# A minibinder against a Weissella DUF2187 protein

A proline in a target loop, flanked by an arginine and a phenylalanine, lay at the centre of this binding site. The target was a DUF2187 domain-containing protein from Weissella, and the sequence used may represent one domain of it.

Target: MQDYELQVGDLAHCDEAKGIDRPFIGKVVRCEGQTYDMEVVYIPDLTHANASLLHTQVQVAKTASAPFANKADVPFM

Starting minibinder, 72 residues: SNLENMSHKELIRELERTIRIIRERLSNSPPGRGLERFARRVLSLAQEGEMSTEELRMYVRMIIQYARRMLA

Co-folded model of the target and the binder:
């Protein structure tokens, strides 16, 4: 498995983050060592979680993130 | 496939099938491996009883849509 580094503006599959124990889609806002600051751009809304989490920023470990789609420069929202 | 009518057990089977397709057809690229990892995380939560059927349905729909896009 190759080492992978996301860049600002990239979309990512995120396994989890502090306060979010569900997979979600994030957009990289900032790269900081072993973490990314991600904007939450999609998460299933079963309890109005999107109203409270959508567009917030969360820290995601580099090891908990993976590239999303080959066309990552086109936001799906 | 018609995800709206699937039970929890049927959704797990559909997700397992989709993961096999992703592994076989899409894992030669970083985004494909990323989608596989995402799908396996969802499967784990669903099998451990940590995900409702409606939540699982939303994730499976999303995973299938992205897999289809990558296969096209």
């Amino acid at each position: 498995m190759q080492d992978y580094e996301l860049q600002v503006g990239d979309l990512a599959h995120c396994d989890e983050a502090k306060g979010i124990d569900r997979p979600f889609i994030g957009k990289v806002v900032r790269c900081e060592g072993q973490t990314y600051d991600m904007e939450v751009v999609y998460i299933p809304d079963l309890t109005h979680a999107n109203a409270s989490l959508l567009h917030t920023q969360v820290q995601v470990a580099k090891t908990a993130s993976a590239p999303f789609a080959n066309k990552a420069d086109v936001p799906f929202m | 496939s018609n995800l709206e009518n699937m039970s929890h057990k049927e959704l797990i089977r559909e997700l397992e099938r989709t993961i096999r397709i992703i592994r076989e057809r899409l894992s030669n690229s970083p985004p494909g491996r990323g989608l596989e990892r995402f799908a396996r995380r969802v499967l784990s939560l669903a099998q451990e009883g940590e995900m409702s059927t409606e939540e699982l349905r939303m994730y499976v729909r999303m995973i299938i849509q992205y897999a289809r896009r990558m296969l096209a």

The binder presented its second and third helices to that proline, target P23, surrounding it with F38, R41, V42, L45 and Y59. Nearby, target D15, E16 and R22 formed salt bridges with the binder. The structures and binding effects described here all came from prediction, and none was measured. Each variant was compared with its parent, the best design up to that point.

## 1. R69S

Binder R69, near the end of helix 3, had no steady contact with the target. R69S made for an essentially unchanged binder in the prediction, and the parent stayed. The new residue formed a backbone hydrogen bond to target K71, which apparently added little.

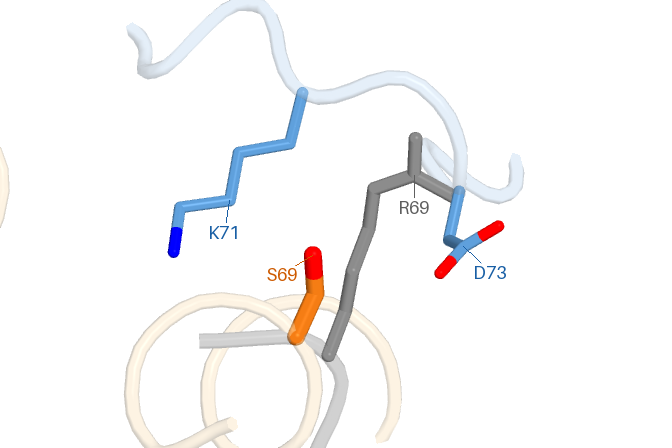
R69S near target K71 and D73, with the old side chain gray, the new one orange and target residues blue. Dashes in these pictures mark polar contacts in a single prediction; the text counts only contacts that most of the models share.

## 2. V42K

Binder V42, on helix 2, rested against target P23. With V42K, predicted binding deteriorated relative to the parent. The variant could not be placed on the target with confidence. A long, charged lysine was probably hard to accommodate beside the proline, with the positive target R22 nearby.

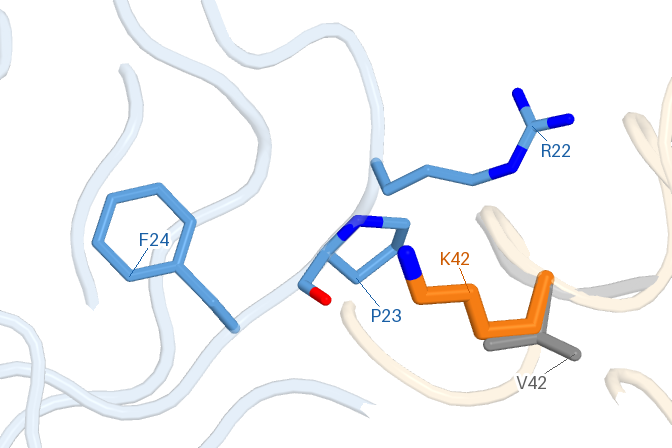
V42K overlaid on the parent's pose, with target R22, P23 and F24.

## 3. L45A

One turn along, binder L45 also lay against target P23. Incorporating L45A was predicted to reduce affinity. No reliable pose emerged, but trimming leucine to a methyl group plausibly removed some nonpolar cover from the target loop.

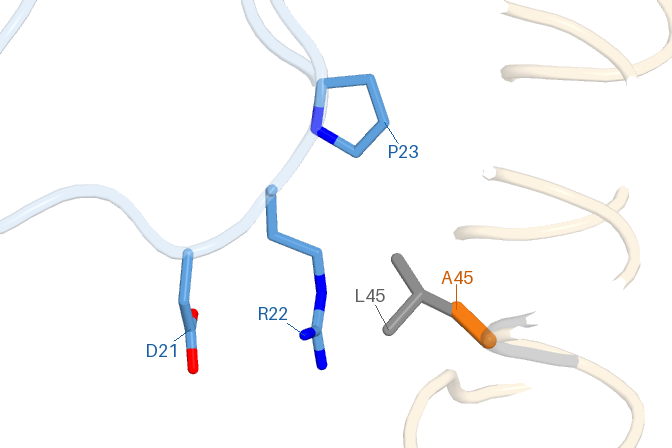
L45A overlaid on the parent's pose, with target D21, R22 and P23.

## 4. E55M

Binder E55, on helix 3, lay alongside target R22 and formed a salt bridge with it. When E55M was assessed, the modelled binder underperformed the parent. Its placement was uncertain. Methionine could offer a flexible chain to lie against the arginine but no negative charge, so I suspect the salt bridge was missed.

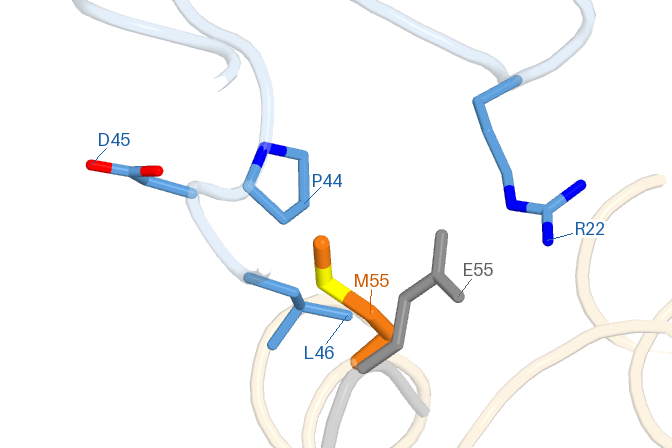
E55M superimposed on the parent's pose, with target R22, P44, D45 and L46.

## 5. E55Y

E55Y replaced the same binder glutamate, the partner of target R22, with an aromatic residue. After this substitution, computed affinity was lower, and the starting design remained the parent. Again there was no dependable pose. Tyrosine can stack against arginine, but both neutral replacements fared worse than glutamate, suggesting that the charge mattered.

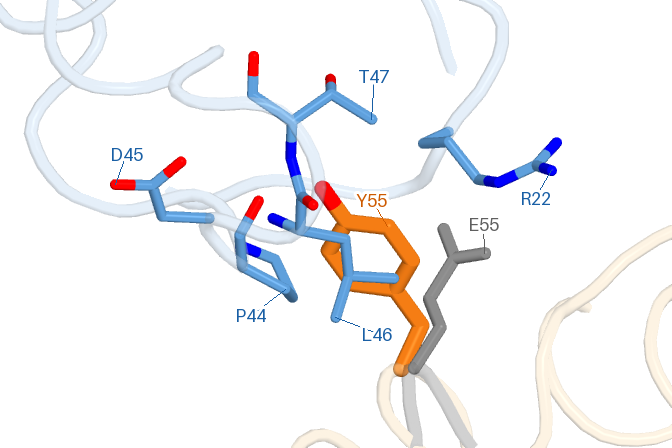
E55Y superimposed on the parent's pose, with target R22 and P44 through T47.

## 6. V42S

V42S put a small polar side chain where binder valine had touched target P23. It was predicted to leave the binder holding the target far more tightly, and this variant became the parent.

The serine only grazed the proline. Elsewhere, binder F38 and M62 gained contact with target P44 and binder M58 with target D45, while binder P30 left target Y4. Taken with the lysine result, this suggested that a smaller residue let the helices settle more closely around the target loops.

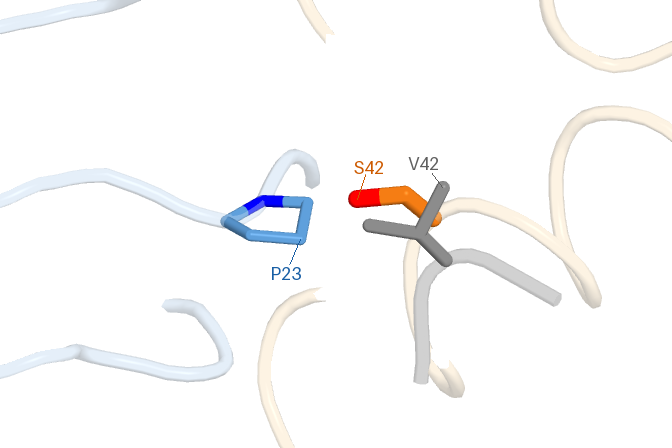
V42S beside target P23.

## 7. R41K

Binder R41 formed a salt bridge with target E16 and leaned on target P23. R41K made for a worse predicted binder and was dropped. Lysine kept both interactions, and binder Y66 even gained contacts with target D73 and P75, so the contacts did not explain the loss. Arginine's broad, flat guanidinium group may simply have fitted better.

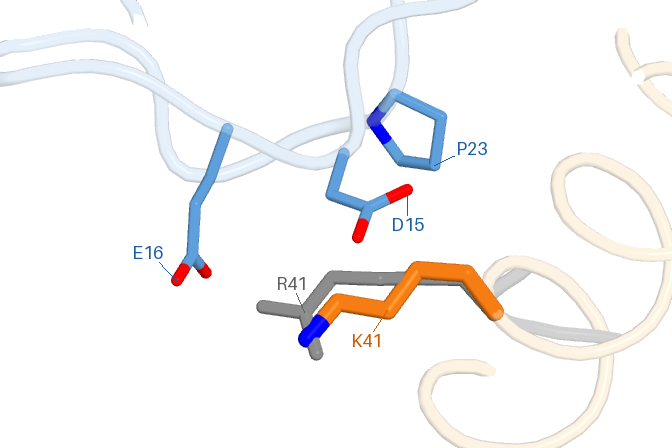
R41K with target D15, E16 and P23.

## 8. F38H

Binder F38 sat among target H13, P23, F24, I25 and P44. With F38H, modelled binding deteriorated sharply relative to the parent. The prediction settled on no convincing arrangement of the complex. Histidine is smaller and more polar than phenylalanine, and was probably a poor match for this largely nonpolar pocket.

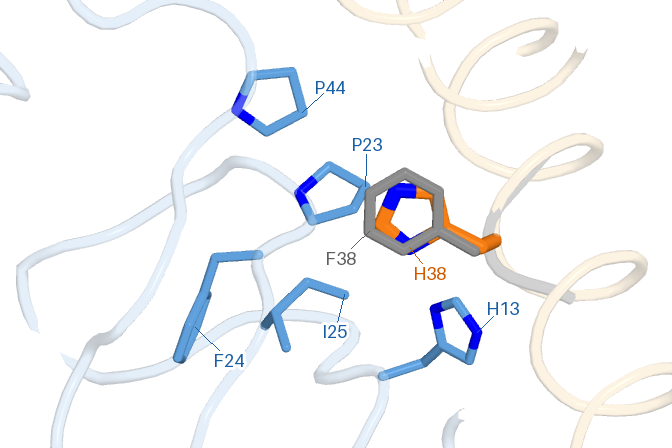
F38H overlaid on the parent's pose, with target H13, P23, F24, I25 and P44.

## 9. Y59W

Binder Y59 hydrogen-bonded to the backbone of target P23 and lay against both that proline and target P44. Incorporating Y59W was predicted to reduce affinity greatly. The variant had no trustworthy pose. Tryptophan lacks the hydroxyl and has a wider ring system, so it may have both lost the hydrogen bond and crowded the prolines.

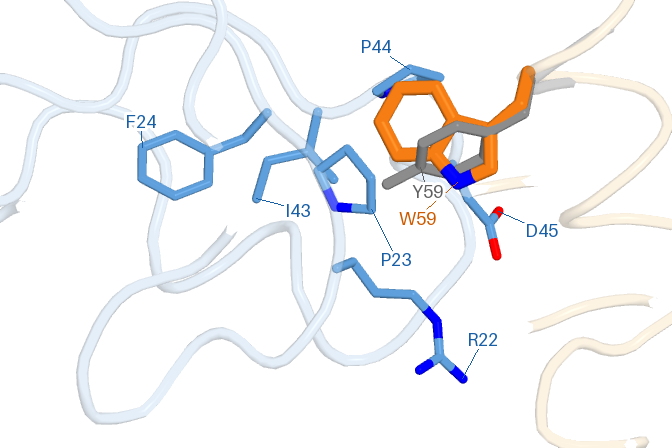
Y59W overlaid on the parent's pose, with target R22 through F24 and I43 through D45.

## 10. P31E

Binder P31, near the start of helix 2, touched target A69. On assessment, the P31E variant was predicted to perform much like the parent, and it was not adopted. Glutamate reached target P67 as well as A69. Binder Y66 gained contact with target P75 while binder L45 lost target P23, and these changes may have roughly cancelled.

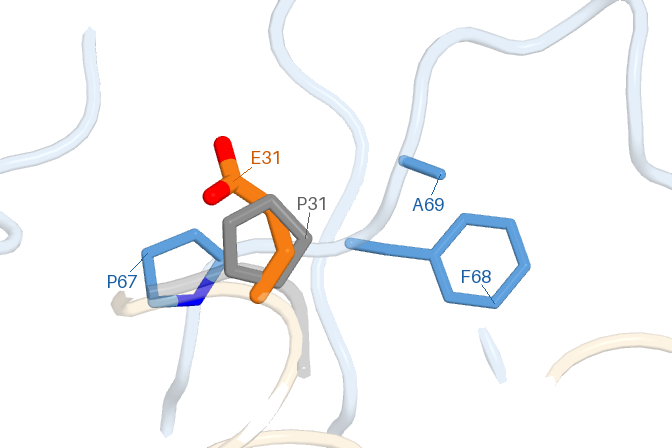
P31E with target P67, F68 and A69.

## 11. R69M

In the current parent, binder R69 just brushed target D73, V74 and P75. After R69M, predicted affinity was lower. Methionine settled against target V74 and P75, and binder P30 regained target Y4, so the added packing gave no account of the result. Serine had been tolerated here in the starting design, which argued against blaming the lost charge alone.

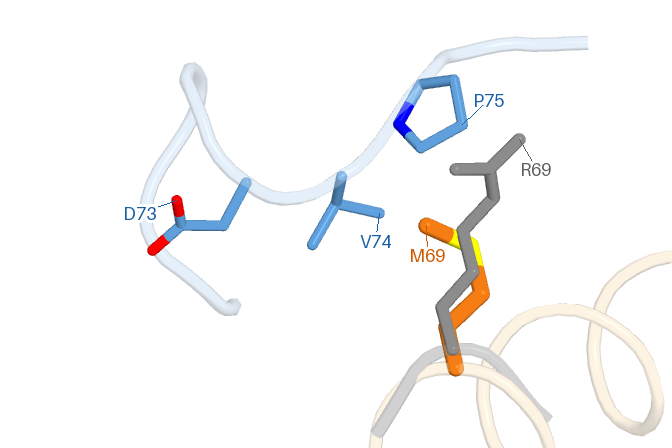
R69M with target D73, V74 and P75.

## 12. R33K

Binder R33, on helix 2, formed a salt bridge with target D3. R33K was expected to leave the binder holding on about as tightly, and the parent was retained. Lysine found no steady partner, suggesting that this bridge to the target's N-terminal stretch contributed little.

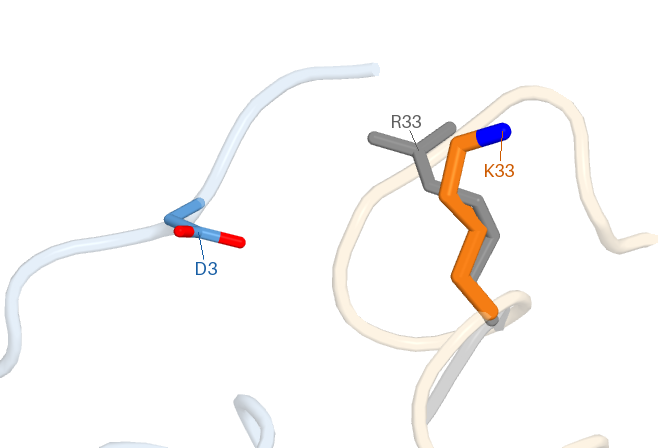
R33K with target D3.

## 13. Y66Q

Binder Y66, on helix 3, contacted target F68 and V74 and hydrogen-bonded to the backbone of target P75. Y66Q made for a better predicted binder and was carried forward with V42S. Glutamine kept only the contact with target F68, so no new interaction explained the gain. Perhaps the slimmer side chain was easier for the target's C-terminal loop to accommodate.

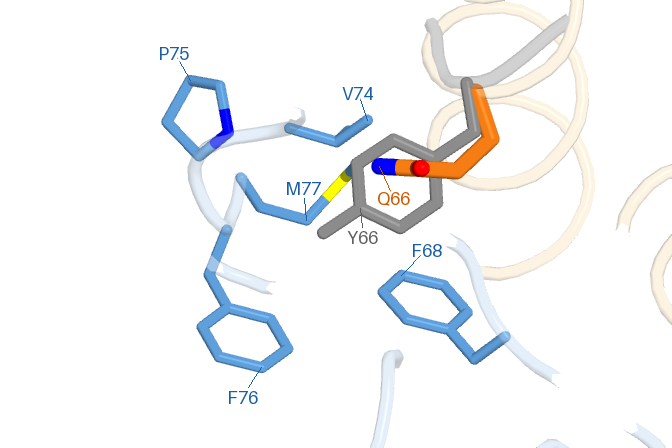
Y66Q with target F68 and V74 through M77.

## 14. P31E

P31E was now made in the parent carrying Q66, where binder P31 still touched target A69. Relative to this parent, computed binding deteriorated severely. Glutamate contacted target P67 but this time lost A69. Binder L45 again left target P23, and binder M62 gained target F68. Losing target A69 may have contributed, though it seemed a small cause for so large an effect. Tolerance in one parent had not transferred to the next.

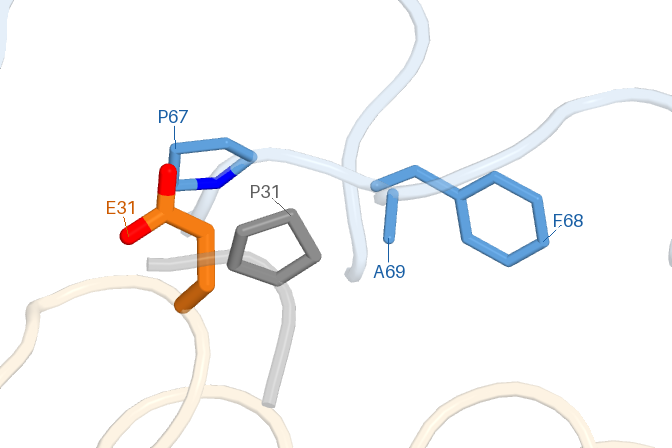
P31E beside target P67, F68 and A69.

## 15. F38W

F38W enlarged the binder ring that sat among target H13, P23, F24, I25 and P44. Incorporating it was predicted to cut affinity steeply.

Tryptophan hydrogen-bonded to the backbones of target C14 and F24 but no longer touched target P44. Despite some new contacts elsewhere, binder L45 lost its packing with target P23, as did binder E55 with target R22. The larger ring probably disturbed the surrounding fit. Together with histidine, it pointed to a pocket suited to phenylalanine in both size and polarity.

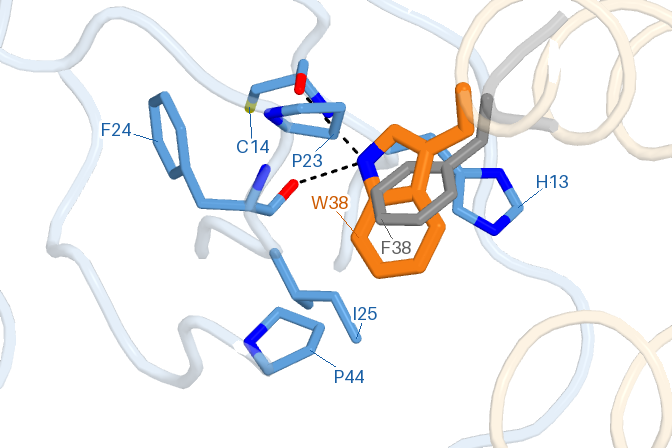
F38W with target H13, C14, P23, F24, I25 and P44.

## 16. M62Y

Binder M62, on helix 3, lay against target I25 and P44. When M62Y was assessed, the modelled binder outperformed the parent by a wide margin, and the substitution joined V42S and Y66Q.

Tyrosine kept those contacts, extended to target H13 and Y42, and hydrogen-bonded to the histidine. Its ring likely covered the strand surface more fully while delivering a hydroxyl to a polar partner. Elsewhere, binder P31 gained target P67 and F68, and binder R41 bonded to the backbone of target D21, though binder R37, L45 and M58 each gave up some packing.

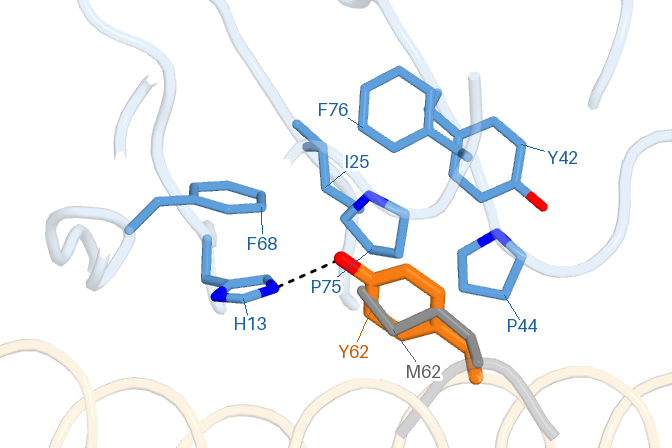
M62Y with target residues including H13, I25, Y42 and P44.

## 17. Y62L

Y62L put a branched aliphatic residue in place of the binder tyrosine that bonded to target H13 and covered target I25, Y42 and P44. Afterwards, computed affinity was far lower, so tyrosine stayed. Leucine touched only target Y42, and binder F38 and P31 lost contacts too. New hydrogen bonds from binder Q66 to target H13 and D73 did not compensate. The position seemed to need reach as well as hydrophobicity.

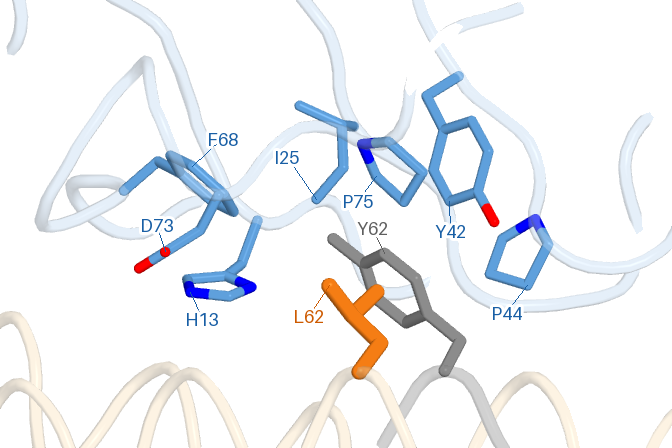
Y62L with target residues including H13, I25, Y42, P44 and D73.

## 18. P31Y

Binder P31 now lay along target P67, F68 and A69. P31Y was expected to leave the binder holding the target less tightly, and it was set aside. Tyrosine touched the same residues, but binder P30, E55 and M70 lost packing while binder Y59 and R69 gained contacts. The cause was unclear. Proline often suits the first turn of a helix, which might be why neither glutamate nor tyrosine improved on it.

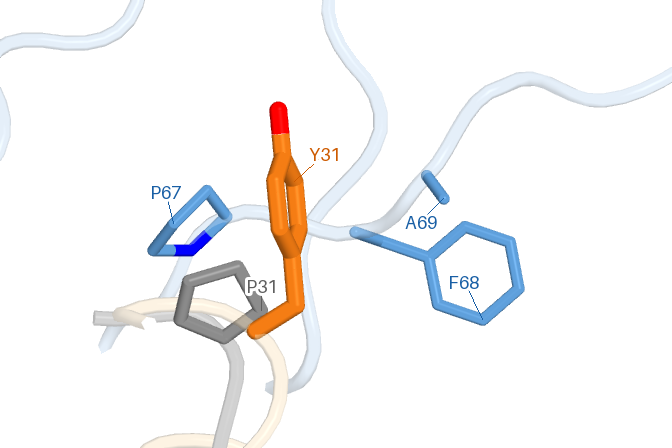
P31Y with target P67, F68 and A69.

## 19. Y59Q

Binder Y59 still spanned target P23 and P44, with its hydrogen bond to the P23 backbone. Y59Q made for a far worse predicted binder, and the parent stood. Glutamine kept target P44 and bonded to target Y42, but let go of P23. Binder E55 also lost its salt bridge and packing with target R22, and binder M58 left target D45. Since tryptophan had also fared badly, tyrosine's particular combination of ring and hydroxyl probably held helix 3 in place.

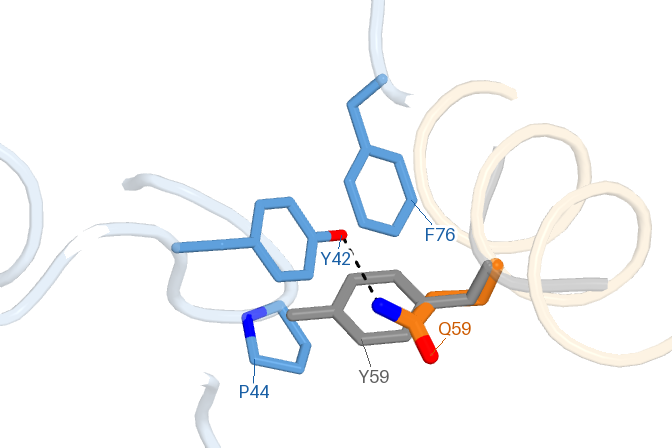
Y59Q with the parent overlaid on the variant's pose, showing target Y42, P44 and F76.

## The best design and what the target favored

The best design was variant 16, carrying V42S, M62Y and Y66Q. It was predicted to bind far better than the start, with a confidently modelled interface.

Final sequence: SNLENMSHKELIRELERTIRIIRERLSNSPPGRGLERFARRSLSLAQEGEMSTEELRMYVRYIIQQARRMLA

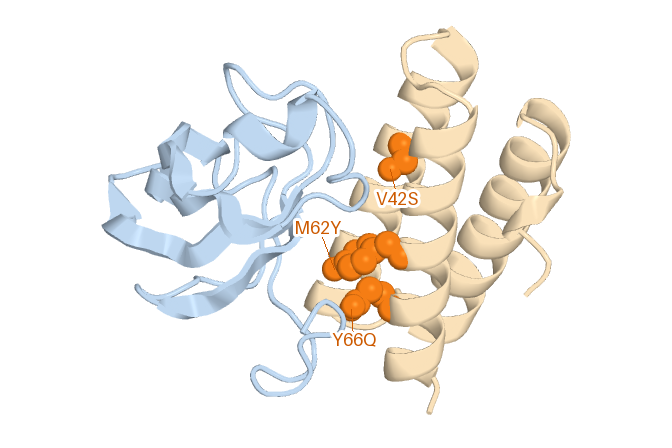
The whole final complex, with the target pale blue, the binder pale orange and side chains that differ from the start as orange spheres.

The predictions favored an aromatic core built around target P23, P44 and the adjoining strands. On the binder, that meant phenylalanine at 38 to fill the nonpolar pocket, tyrosine at 59 to span the prolines and bond to the target backbone, and tyrosine at 62 to reach target H13. Beside this core they preferred a small serine at binder position 42 and glutamine over tyrosine at 66.

Around the rim, they favored binder E55 opposite target R22, binder R41 opposite target E16, leucine at binder position 45 against the central loop, and proline at 31. Binder positions 33 and 69 tolerated lysine and serine, respectively, in the parents tested.

The computed results argued against lysine at binder positions 41 and 42, a neutral residue at 55, shorter aliphatic side chains at 45 or 62, and methionine at 69. They weighed heavily against changing the size or polarity of the rings at 38 and 59, even where the replacement made new hydrogen bonds.